# Side-chain replacements in an antibody Fv against a Paenibacillus monooxygenase

The target was an antibiotic biosynthesis monooxygenase from Paenibacillus.

Target sequence: MYIEMLTIVVQEGFAEQVAARFTAPAEVEKAEGFLDLSVMAKRPSKGEQEVIVMIRWSSEAHWKAWEVSEPHLEGHRRERERGKPPFVVSSKSAVYAVHATKGPAGAE

Starting Fv, numbered sequentially along each chain: VH: QVQLVQSGAEVKKPGSSVKVSCKASGYTFSTSLLHWVRQAPGQGLEWIGYILPKYDITEYNQNFKDKATITADESTNTAYMELSSLRSEDTAFYFCARLGNRKAYWGQGTTVTVSS VL: DIQLTQSPSSLSASVGDRVTMSCKSSQSFSSVPKGDRFLAWYQQKPGKAPKLLIYWGSKLASGVPSRFSGSGSGTDFTLTISSLQPEDIATYYCHQSYSGYTFGGGTKLEIK

The two are predicted to dock like this:
Amino acid sequence: MYIEMLTIVVQEGFAEQVAARFTAPAEVEKAEGFLDLSVMAKRPSKGEQEVIVMIRWSSEAHWKAWEVSEPHLEGHRRERERGKPPFVVSSKSAVYAVHATKGPAGAE
Amino acid sequence: QVQLVQSGAEVKKPGSSVKVSCKASGYTFSTSLLHWVRQAPGQGLEWIGYILPKYDITEYNQNFKDKATITADESTNTAYMELSSLRSEDTAFYFCARLGNRKAYWGQGTTVTVSS
Amino acid sequence: DIQLTQSPSSLSASVGDRVTMSCKSSQSFSSVPKGDRFLAWYQQKPGKAPKLLIYWGSKLASGVPSRFSGSGSGTDFTLTISSLQPEDIATYYCHQSYSGYTFGGGTKLEIK
């Protein structure tokens, strides 16, 4: 399992706009090995709020195949044309290989 | 139209190795996963592994980690599977395949026979 | 690795019968939304490469007759043929792509 995390800091009151953008139907949901996408919001602090978009992939190979795919590249081009929303303070991305996962005790 | 064309039948002695080829056309070879699948005589399908050719990333079924090596040549759109230390139980049909979400494409299969 | 267990291993039925076969996964796909989308069914006739029959748990592949249907969720999946035809003689494999890629052991279908 391979996890892609996008960390977005927004002005307080705009977390739902970020969530709405990532909950709309998208090409990534059709990609081989796409598991799910979760949008999480931290409690606001000092007029800002951190939002995380977490995408789970079956493997690194599936994530890399998506990264170079035409649907992804086309989506990236449209993002450049639209520009950064004014309520976005910062954004960064990171990817993680899952080394361990624990389930609930006694689960089947 | 997607095509996967495999190399011809092989007859091998125990302890030797074999390299089966799969030439791909009709899709973007370098950025798509290409799979290998085994079928022993009268038996079911067994997934061996895949390669993502552009990055030379492979994943193997645990049962084949020490048996199979999957490689690719982007310049010829050709994937390879090498089987090492052949034994009689490695006698099987070997398929290459594109196993997409909505569509699957299979090579014609390559018979590998291991006999003394 | 995820293991898929198919039952029965062989099945004999008459033309026109409703046929049902089972696939059980060693792991549940319920931890992801629409987890059944990782379960597919293949049909293989003797001497031929496998043919995709059902994808995303329940969607018919192109050119597949509507008498075929797939259902199930979690760990338990079913392929059904509503009215068996002579050309349906084959071995049927379930297949998962949630983690790695694995096939079930197959259900061999024969006509009485």
């Amino acid at each position: 399992m391979y996890i892609e995390m996008l960390t977005i800091v927004v002005q307080e009151g705009f977390a739902e706009q970020v969530a709405a953008r990532f909950t709309a139907p998208a090409e990534v949901e059709k990609a081989e090995g796409f598991l799910d996408l979760s949008v999480m919001a931290k409690r606001p602090s000092k007029g800002e709020q951190e939002v995380i978009v977490m995408i789970r992939w079956s493997s690194e190979a599936h994530w890399k195949a998506w990264e170079v795919s035409e649907p992804h590249l086309e989506g990236h081009r449209r993002e450049r044309e639209r520009g950064k929303p004014p309520f976005v303070v910062s954004s960064k991305s990171a990817v993680y290989a899952v080394h361990a996962t624990k389930g609930p005790a006694g689960a089947e | 139209q997607v095509q996967l064309v495999q190399s011809g039948a092989e007859v091998k002695k125990p302890g030797s190795s074999v390299k089966v080829s799969c030439k791909a056309s009709g899709y973007t070879f370098s950025t798509s996963l290409l799979h290998w699948v085994r079928q022993a005589p009268g038996q079911g399908l067994e997934w061996i592994g895949y390669i993502l050719p552009k990055y030379d990333i492979t994943e193997y079924n645990q049962n084949f980690k020490d048996k199979a090596t999957i490689t690719a040549d982007e310049s010829t759109n050709t994937a390879y599977m090498e089987l090492s230390s052949l034994r009689s139980e490695d006698t099987a049909f070997y398929f290459c395949a594109r196993l997409g979400n909505r569509k699957a494409y299979w090579g014609q299969g390559t018979t590998v026979t291991v006999s003394s | 690795d995820i293991q898929l267990t198919q039952s029965p291993s062989s099945l004999s039925a008459s033309v026109g019968d409703r046929v049902t076969m089972s696939c059980k996964s060693s792991q549940s796909f319920s931890s992801v939304p629409k987890g059944d989308r990782f379960l597919a069914w293949y049909q293989q006739k003797p001497g031929k490469a496998p043919k995709l029959l059902i994808y995303w748990g329940s969607k018919l592949a192109s050119g597949v007759p509507s008498r075929f249907s797939g259902s199930g969720s979690g760990t338990d999946f079913t392929l059904t043929i509503s009215s068996l035809q002579p050309e349906d003689i084959a071995t049927y494999y379930c297949h998962q792509s949630y983690s790695g890629y694995t096939f079930g052991g197959g259900t061999k279908l024969e006509i009485k």

Every structure and every gain, loss or lack of change described here is a computational estimate, not a measurement.

## The target's Leu35 strand and Lys64 helix

The first candidate combined VH L99F with VL F38Y and was a poorer predicted binder than the starting Fv, which remained the parent sequence. In CDR-L1, VL Tyr38 kept the phenylalanine's contact with target Leu35 and added a hydrogen bond to its backbone. VH residue 99, in CDR-H3, only grazed target Glu32 before and after. That glutamate exchanged a salt bridge with VH Arg98 for hydrogen bonds with VH His35 and VL Tyr101, so the mixed changes offered no clear cause.

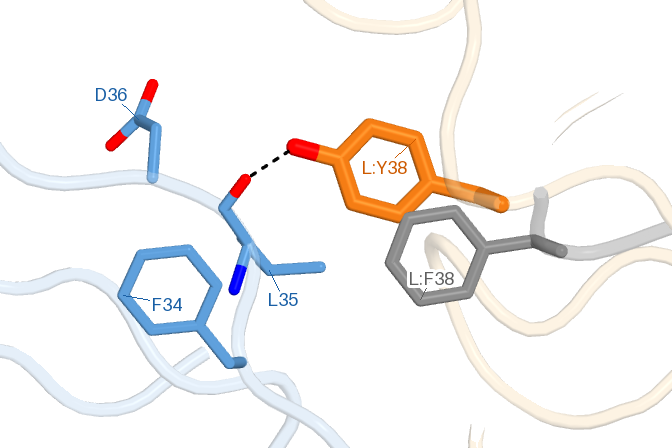
VL F38Y is shown with the old side chain in gray, the new one in orange, and target Phe34, Leu35 and Asp36 in blue. The close-ups each come from a single predicted structure, whose polar contacts are dashed; the discussion ignores those that don't recur across predictions.

VH Y55W with VL Y101T ranked far worse and was dropped. VH Tyr55, in CDR-H2, had rested against target Lys64 and Val68, while VL Tyr101, in CDR-L3, had touched and hydrogen-bonded to target His62. The new complex could not be modelled reliably, leaving it unclear whether the bulkier tryptophan or the shorter threonine did more harm.

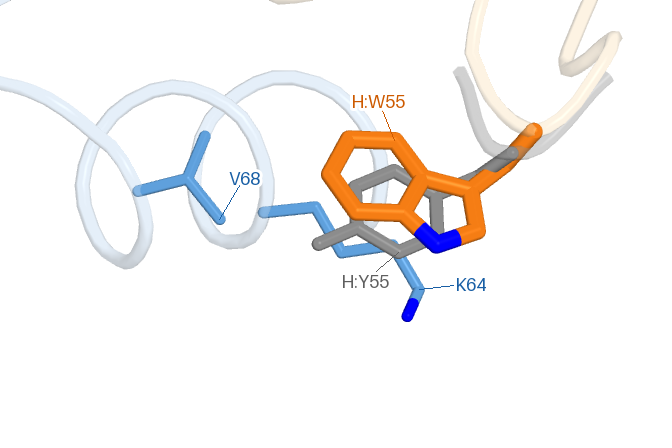
VH Y55W is shown beside target Lys64 and Val68.

VH I57L with VH N101I was predicted to improve binding and became the parent sequence. In CDR-H2, VH Leu57 met target Glu60, Ala61 and Lys64, as isoleucine had. In CDR-H3, VH Ile101 stayed against target Glu32 but could not make the asparagine's hydrogen bond to the backbone of target Lys30. VL Arg37 also lost its bonds to the target backbone. A better nonpolar fit may have outweighed these losses, though no new contact showed it.

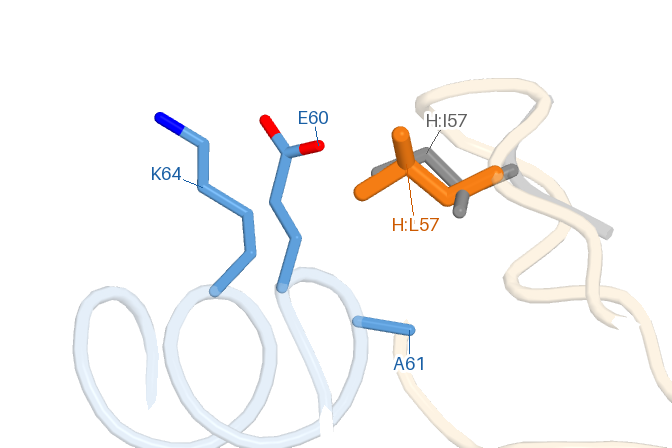
VH I57L is shown with target Glu60, Ala61 and Lys64.

With VH Y50L and VL V32I, predicted binding was stronger, and both replacements were carried forward. VH Tyr50, in CDR-H2, had hydrogen-bonded to target Ser59 and pressed against Ala61 and His62; leucine only brushed the latter pair. VL residue 32, in CDR-L1, loosened its contact with target Leu35, and the VH Arg98 salt bridge disappeared. However, VH Leu33 now reached target Glu32, Ala61 and Ala65, suggesting that removing the large ring let CDR-H1 settle closer.

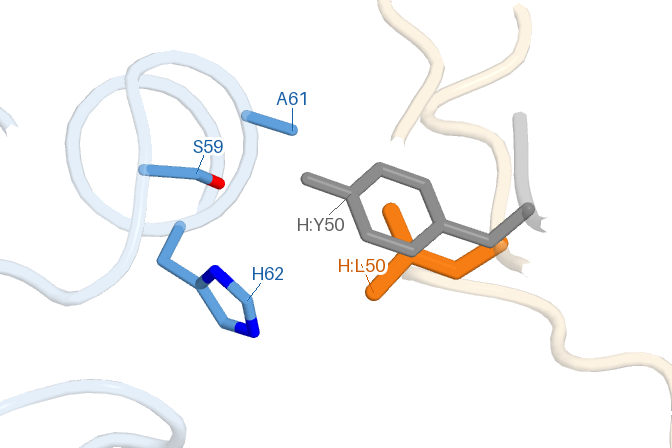
VH Y50L is shown near target Ser59, Ala61 and His62.

The predicted effect of VL D36K with VL Y98L was strongly negative, so the parent sequence stayed. VL residue 36, in CDR-L1, made no lasting target contact with either charge. In CDR-L3, VL Tyr98 had lain against target Leu35, which leucine scarcely reached, and VL Trp56 lost its contact with target Lys30. A broad ring may cover this strand better, although the charge reversal could also have mattered.

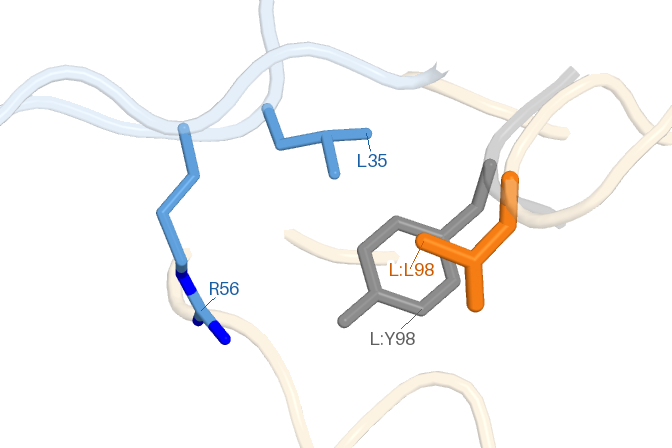
VL Y98L is shown with target Leu35 and Arg56.

A candidate carrying VH Y55N and VL P33L ranked worse and was set aside. VH Asn55 still met target Lys64 but no longer covered Val68. VL Leu33, in CDR-L1, reached target Asp36 where proline had made no steady contact, while VL Trp56 parted from target Lys30. A small polar amide was probably a poor substitute for a ring beside a nonpolar valine.

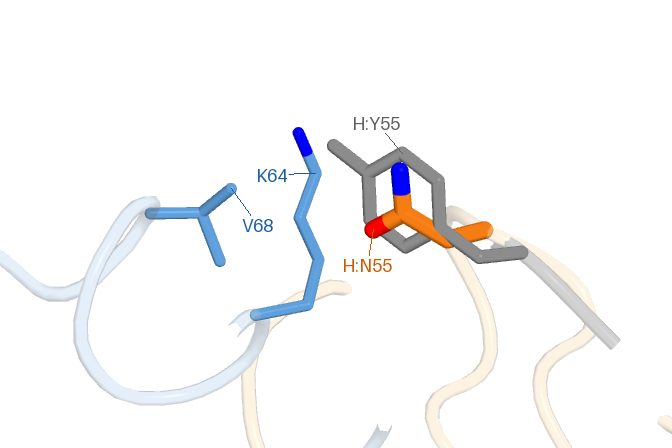
VH Y55N is shown beside target Lys64 and Val68.

## Around target Glu32 and Ala65

VH L33F with VL Y98F was predicted to impair binding severely, and neither was kept. In CDR-H1, VH Phe33 touched the same target residues as leucine: Glu32, Ala61, His62 and Ala65. VL Phe98 stayed on target Leu35 and gained a backbone hydrogen bond to target Ser58. Yet VH His35 lost its bond to target Glu32, and VL Trp56 left target Lys30. The ring at VH 33 may have crowded its neighbours despite keeping the same partners.

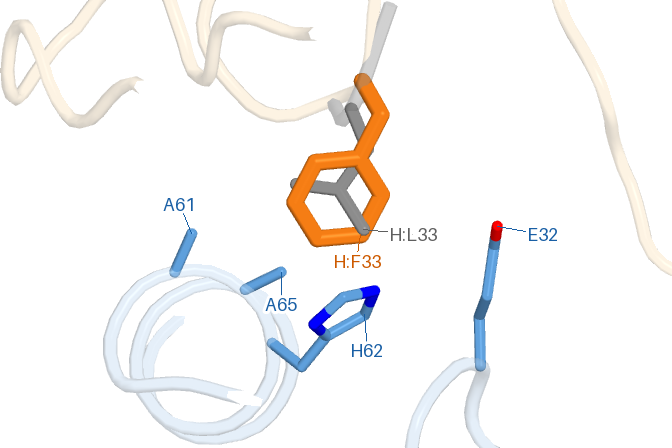
VH L33F is shown among target Glu32, Ala61, His62 and Ala65.

Pairing VH H35K with VH L52T gave a much poorer predicted binder, which was discarded. VH His35, in CDR-H1, had hydrogen-bonded to target Glu32, and VH Leu52, in CDR-H2, had covered target Lys64 and Ala65. No dependable bound arrangement emerged. Lysine might seem a natural partner for glutamate, but a long, charged side chain may not fit where a compact ring did, and threonine offers less nonpolar surface than leucine.

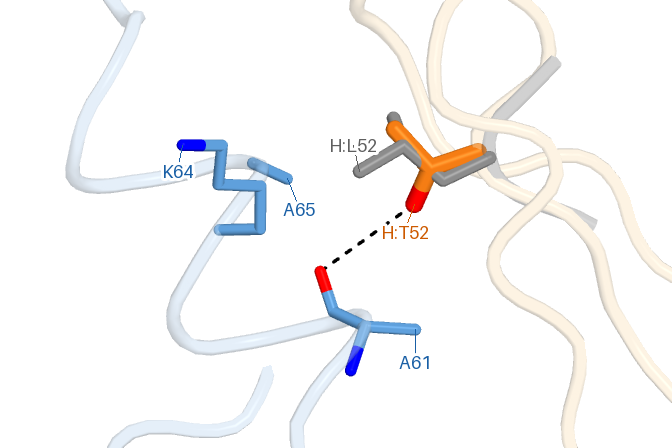
VH L52T is shown with target Ala61, Lys64 and Ala65.

Predicted binding was far weaker with VH L52I and the reversion VL I32V, leaving the parent sequence unchanged. VH Ile52 kept target Lys64 and Ala65 and added Ala61. VL Val32 skimmed target Asp36 instead of Leu35, and VL Trp56 lost target Lys30. These modest shifts did not explain so large a decline.

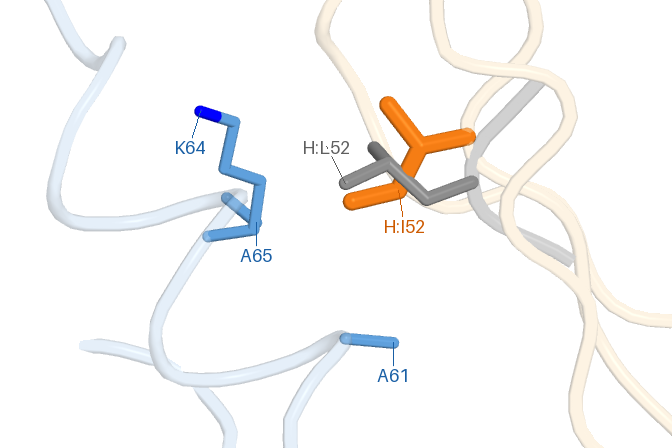
VH L52I is shown with target Ala61, Lys64 and Ala65.

## The target's Glu29 and Lys30 patch and Glu60 end of the other helix

VH R102Q with VL S97N ranked better and became the parent sequence. In CDR-H3, VH Arg102 had held no steady contact, and glutamine lightly touched target Lys30. In CDR-L3, VL Asn97 grazed target Leu35 as well as Ser58, which serine had already brushed. Elsewhere, VL Lys34 formed a salt bridge with target Glu29. Removing a positive charge near a target lysine may have eased the approach, but neither replacement was tested alone.

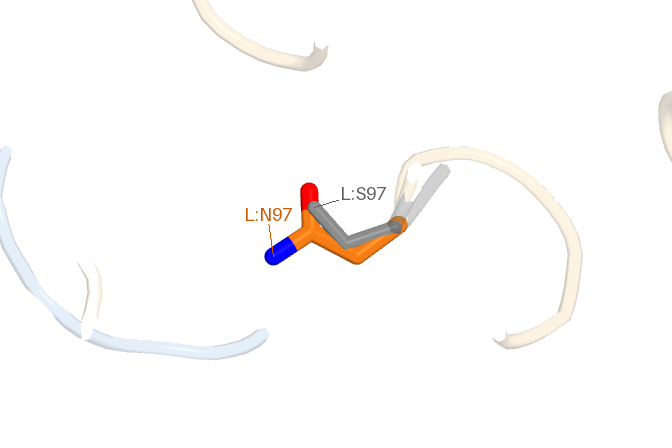
VL S97N is shown with no target residue near enough to be drawn.

Together, VH L33M and VH L57G had a strongly negative predicted effect and were rejected. VH Met33 retained the leucine's partners except target Ala61. VH Gly57, lacking a side chain, gave up target Glu60, Ala61 and Lys64, and the salt bridge to target Glu29 also broke. Uncovering the start of this helix was a plausible cost, as was the added flexibility of glycine.

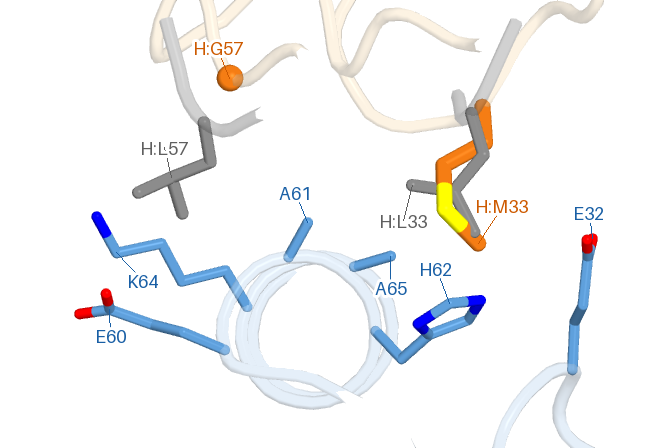
VH L33M and VH L57G are shown with target Glu32, Glu60, Ala61, His62, Lys64 and Ala65.

The candidate with VH L33K and VL Y98R ranked far worse and went no further. VH Lys33 formed a salt bridge with target Glu32 but lost the leucine's contact with target Ala65, and VH His35 no longer bonded to the glutamate. VL Tyr98 had covered target Leu35 and hydrogen-bonded to target Arg56; arginine instead put a like charge beside Arg56. Repulsion and lost packing probably outweighed the new ion pair.

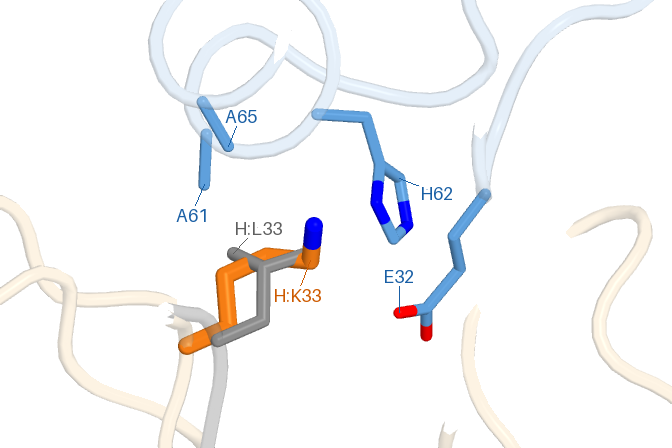
VH L33K is shown among target Glu32, Ala61, His62 and Ala65.

VH L57H with VL W56E was predicted to impair binding, so the parent sequence was retained. VH His57 kept target Glu60 and Ala61 but lost Lys64. In CDR-L2, VL Trp56 had leaned on target Lys30, whereas glutamate found no stable partner despite its complementary charge. The salt bridge to target Glu29 went too. Lysine has a long hydrocarbon stem, which an aromatic face may suit better here than an acid.

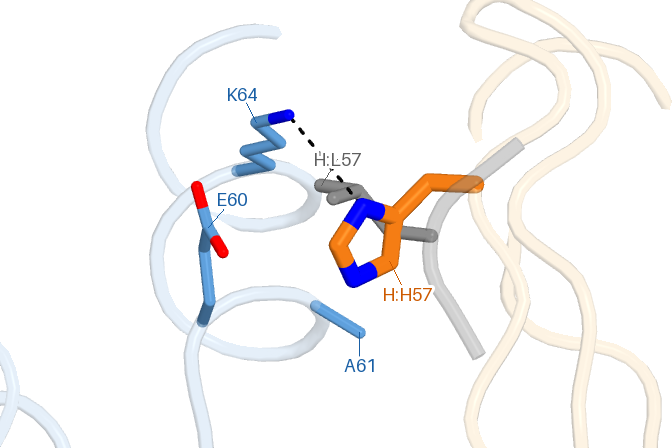
VH L57H is shown with target Glu60, Ala61 and Lys64.

Combining VH L50I and VL Y101G made predicted binding weaker, and neither was adopted. VH Ile50, like leucine, made only glancing contacts around target Ala61 and His62. VL Gly101 lost the tyrosine's hydrogen bonds to target Glu32 and His62 and its packing against the histidine, and the salt bridge to target Glu29 was absent. Removal of the tyrosine seemed the likelier cause.

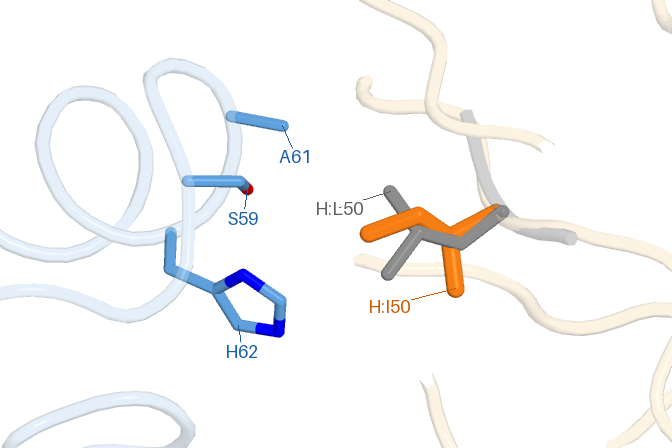
VH L50I is shown near target Ser59, Ala61 and His62.

VH L57E with VH Q102F was a poorer predicted binder and did not replace the parent sequence. VH Glu57 kept the leucine's contacts and formed a salt bridge with target Lys64, but sat close to the like charge of target Glu60. VH Phe102 settled against target Lys30, which glutamine had only brushed, while VL Trp56 lost that lysine and VL Lys34 lost target Glu29. Each gain appeared to carry an offsetting cost.

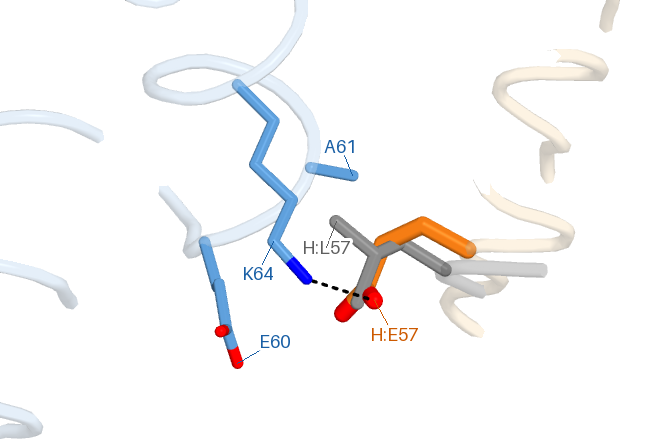
VH L57E is shown with target Glu60, Ala61 and Lys64.

## The interface as a whole

The best design carried VH Y50L, I57L, N101I and R102Q with VL V32I and S97N. It ranked far better than the starting Fv, and its interface was predicted with confidence.

Final sequence: VH: QVQLVQSGAEVKKPGSSVKVSCKASGYTFSTSLLHWVRQAPGQGLEWIGLILPKYDLTEYNQNFKDKATITADESTNTAYMELSSLRSEDTAFYFCARLGIQKAYWGQGTTVTVSS VL: DIQLTQSPSSLSASVGDRVTMSCKSSQSFSSIPKGDRFLAWYQQKPGKAPKLLIYWGSKLASGVPSRFSGSGSGTDFTLTISSLQPEDIATYYCHQNYSGYTFGGGTKLEIK

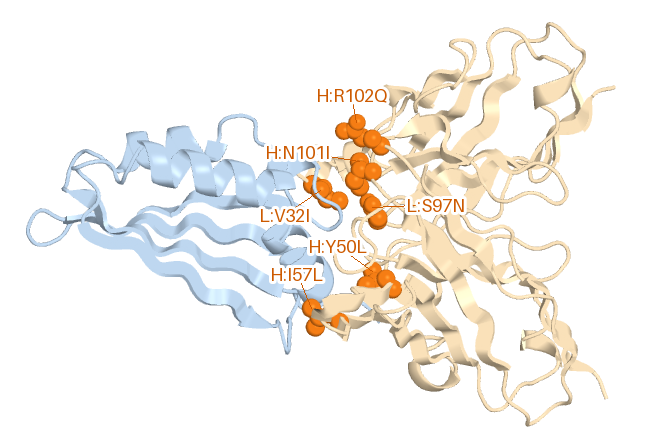
The final complex is shown with the target in pale blue, the binder in pale orange, and side chains that differ from the start as orange spheres.

Along the target helix from Glu60 to Val68, the predictions favored nonpolar cover: leucines at VH 33, 52 and 57, with VH Tyr55 and Thr31 over target Val68 and a leucine in place of the ring at VH 50. Around target Glu32, they favored hydrogen bonds from VH His35 and VL Tyr101, the latter also engaging target His62, plus packing from VH Ile101. Aromatic VL Phe38 and Tyr98 covered target Leu35. VL Trp56 and Lys34 met target Lys30 and Glu29, respectively, with a neutral glutamine at VH 102.

Because replacements came in pairs, these preferences are inferences. The predictions disfavored candidates that reshaped the helix-facing leucines at VH 33, 52 and 57, removed the rings at VH 55 or VL 56, 98 or 101, or placed like charges beside target Arg56 or Glu60, even when a new salt bridge came with the change.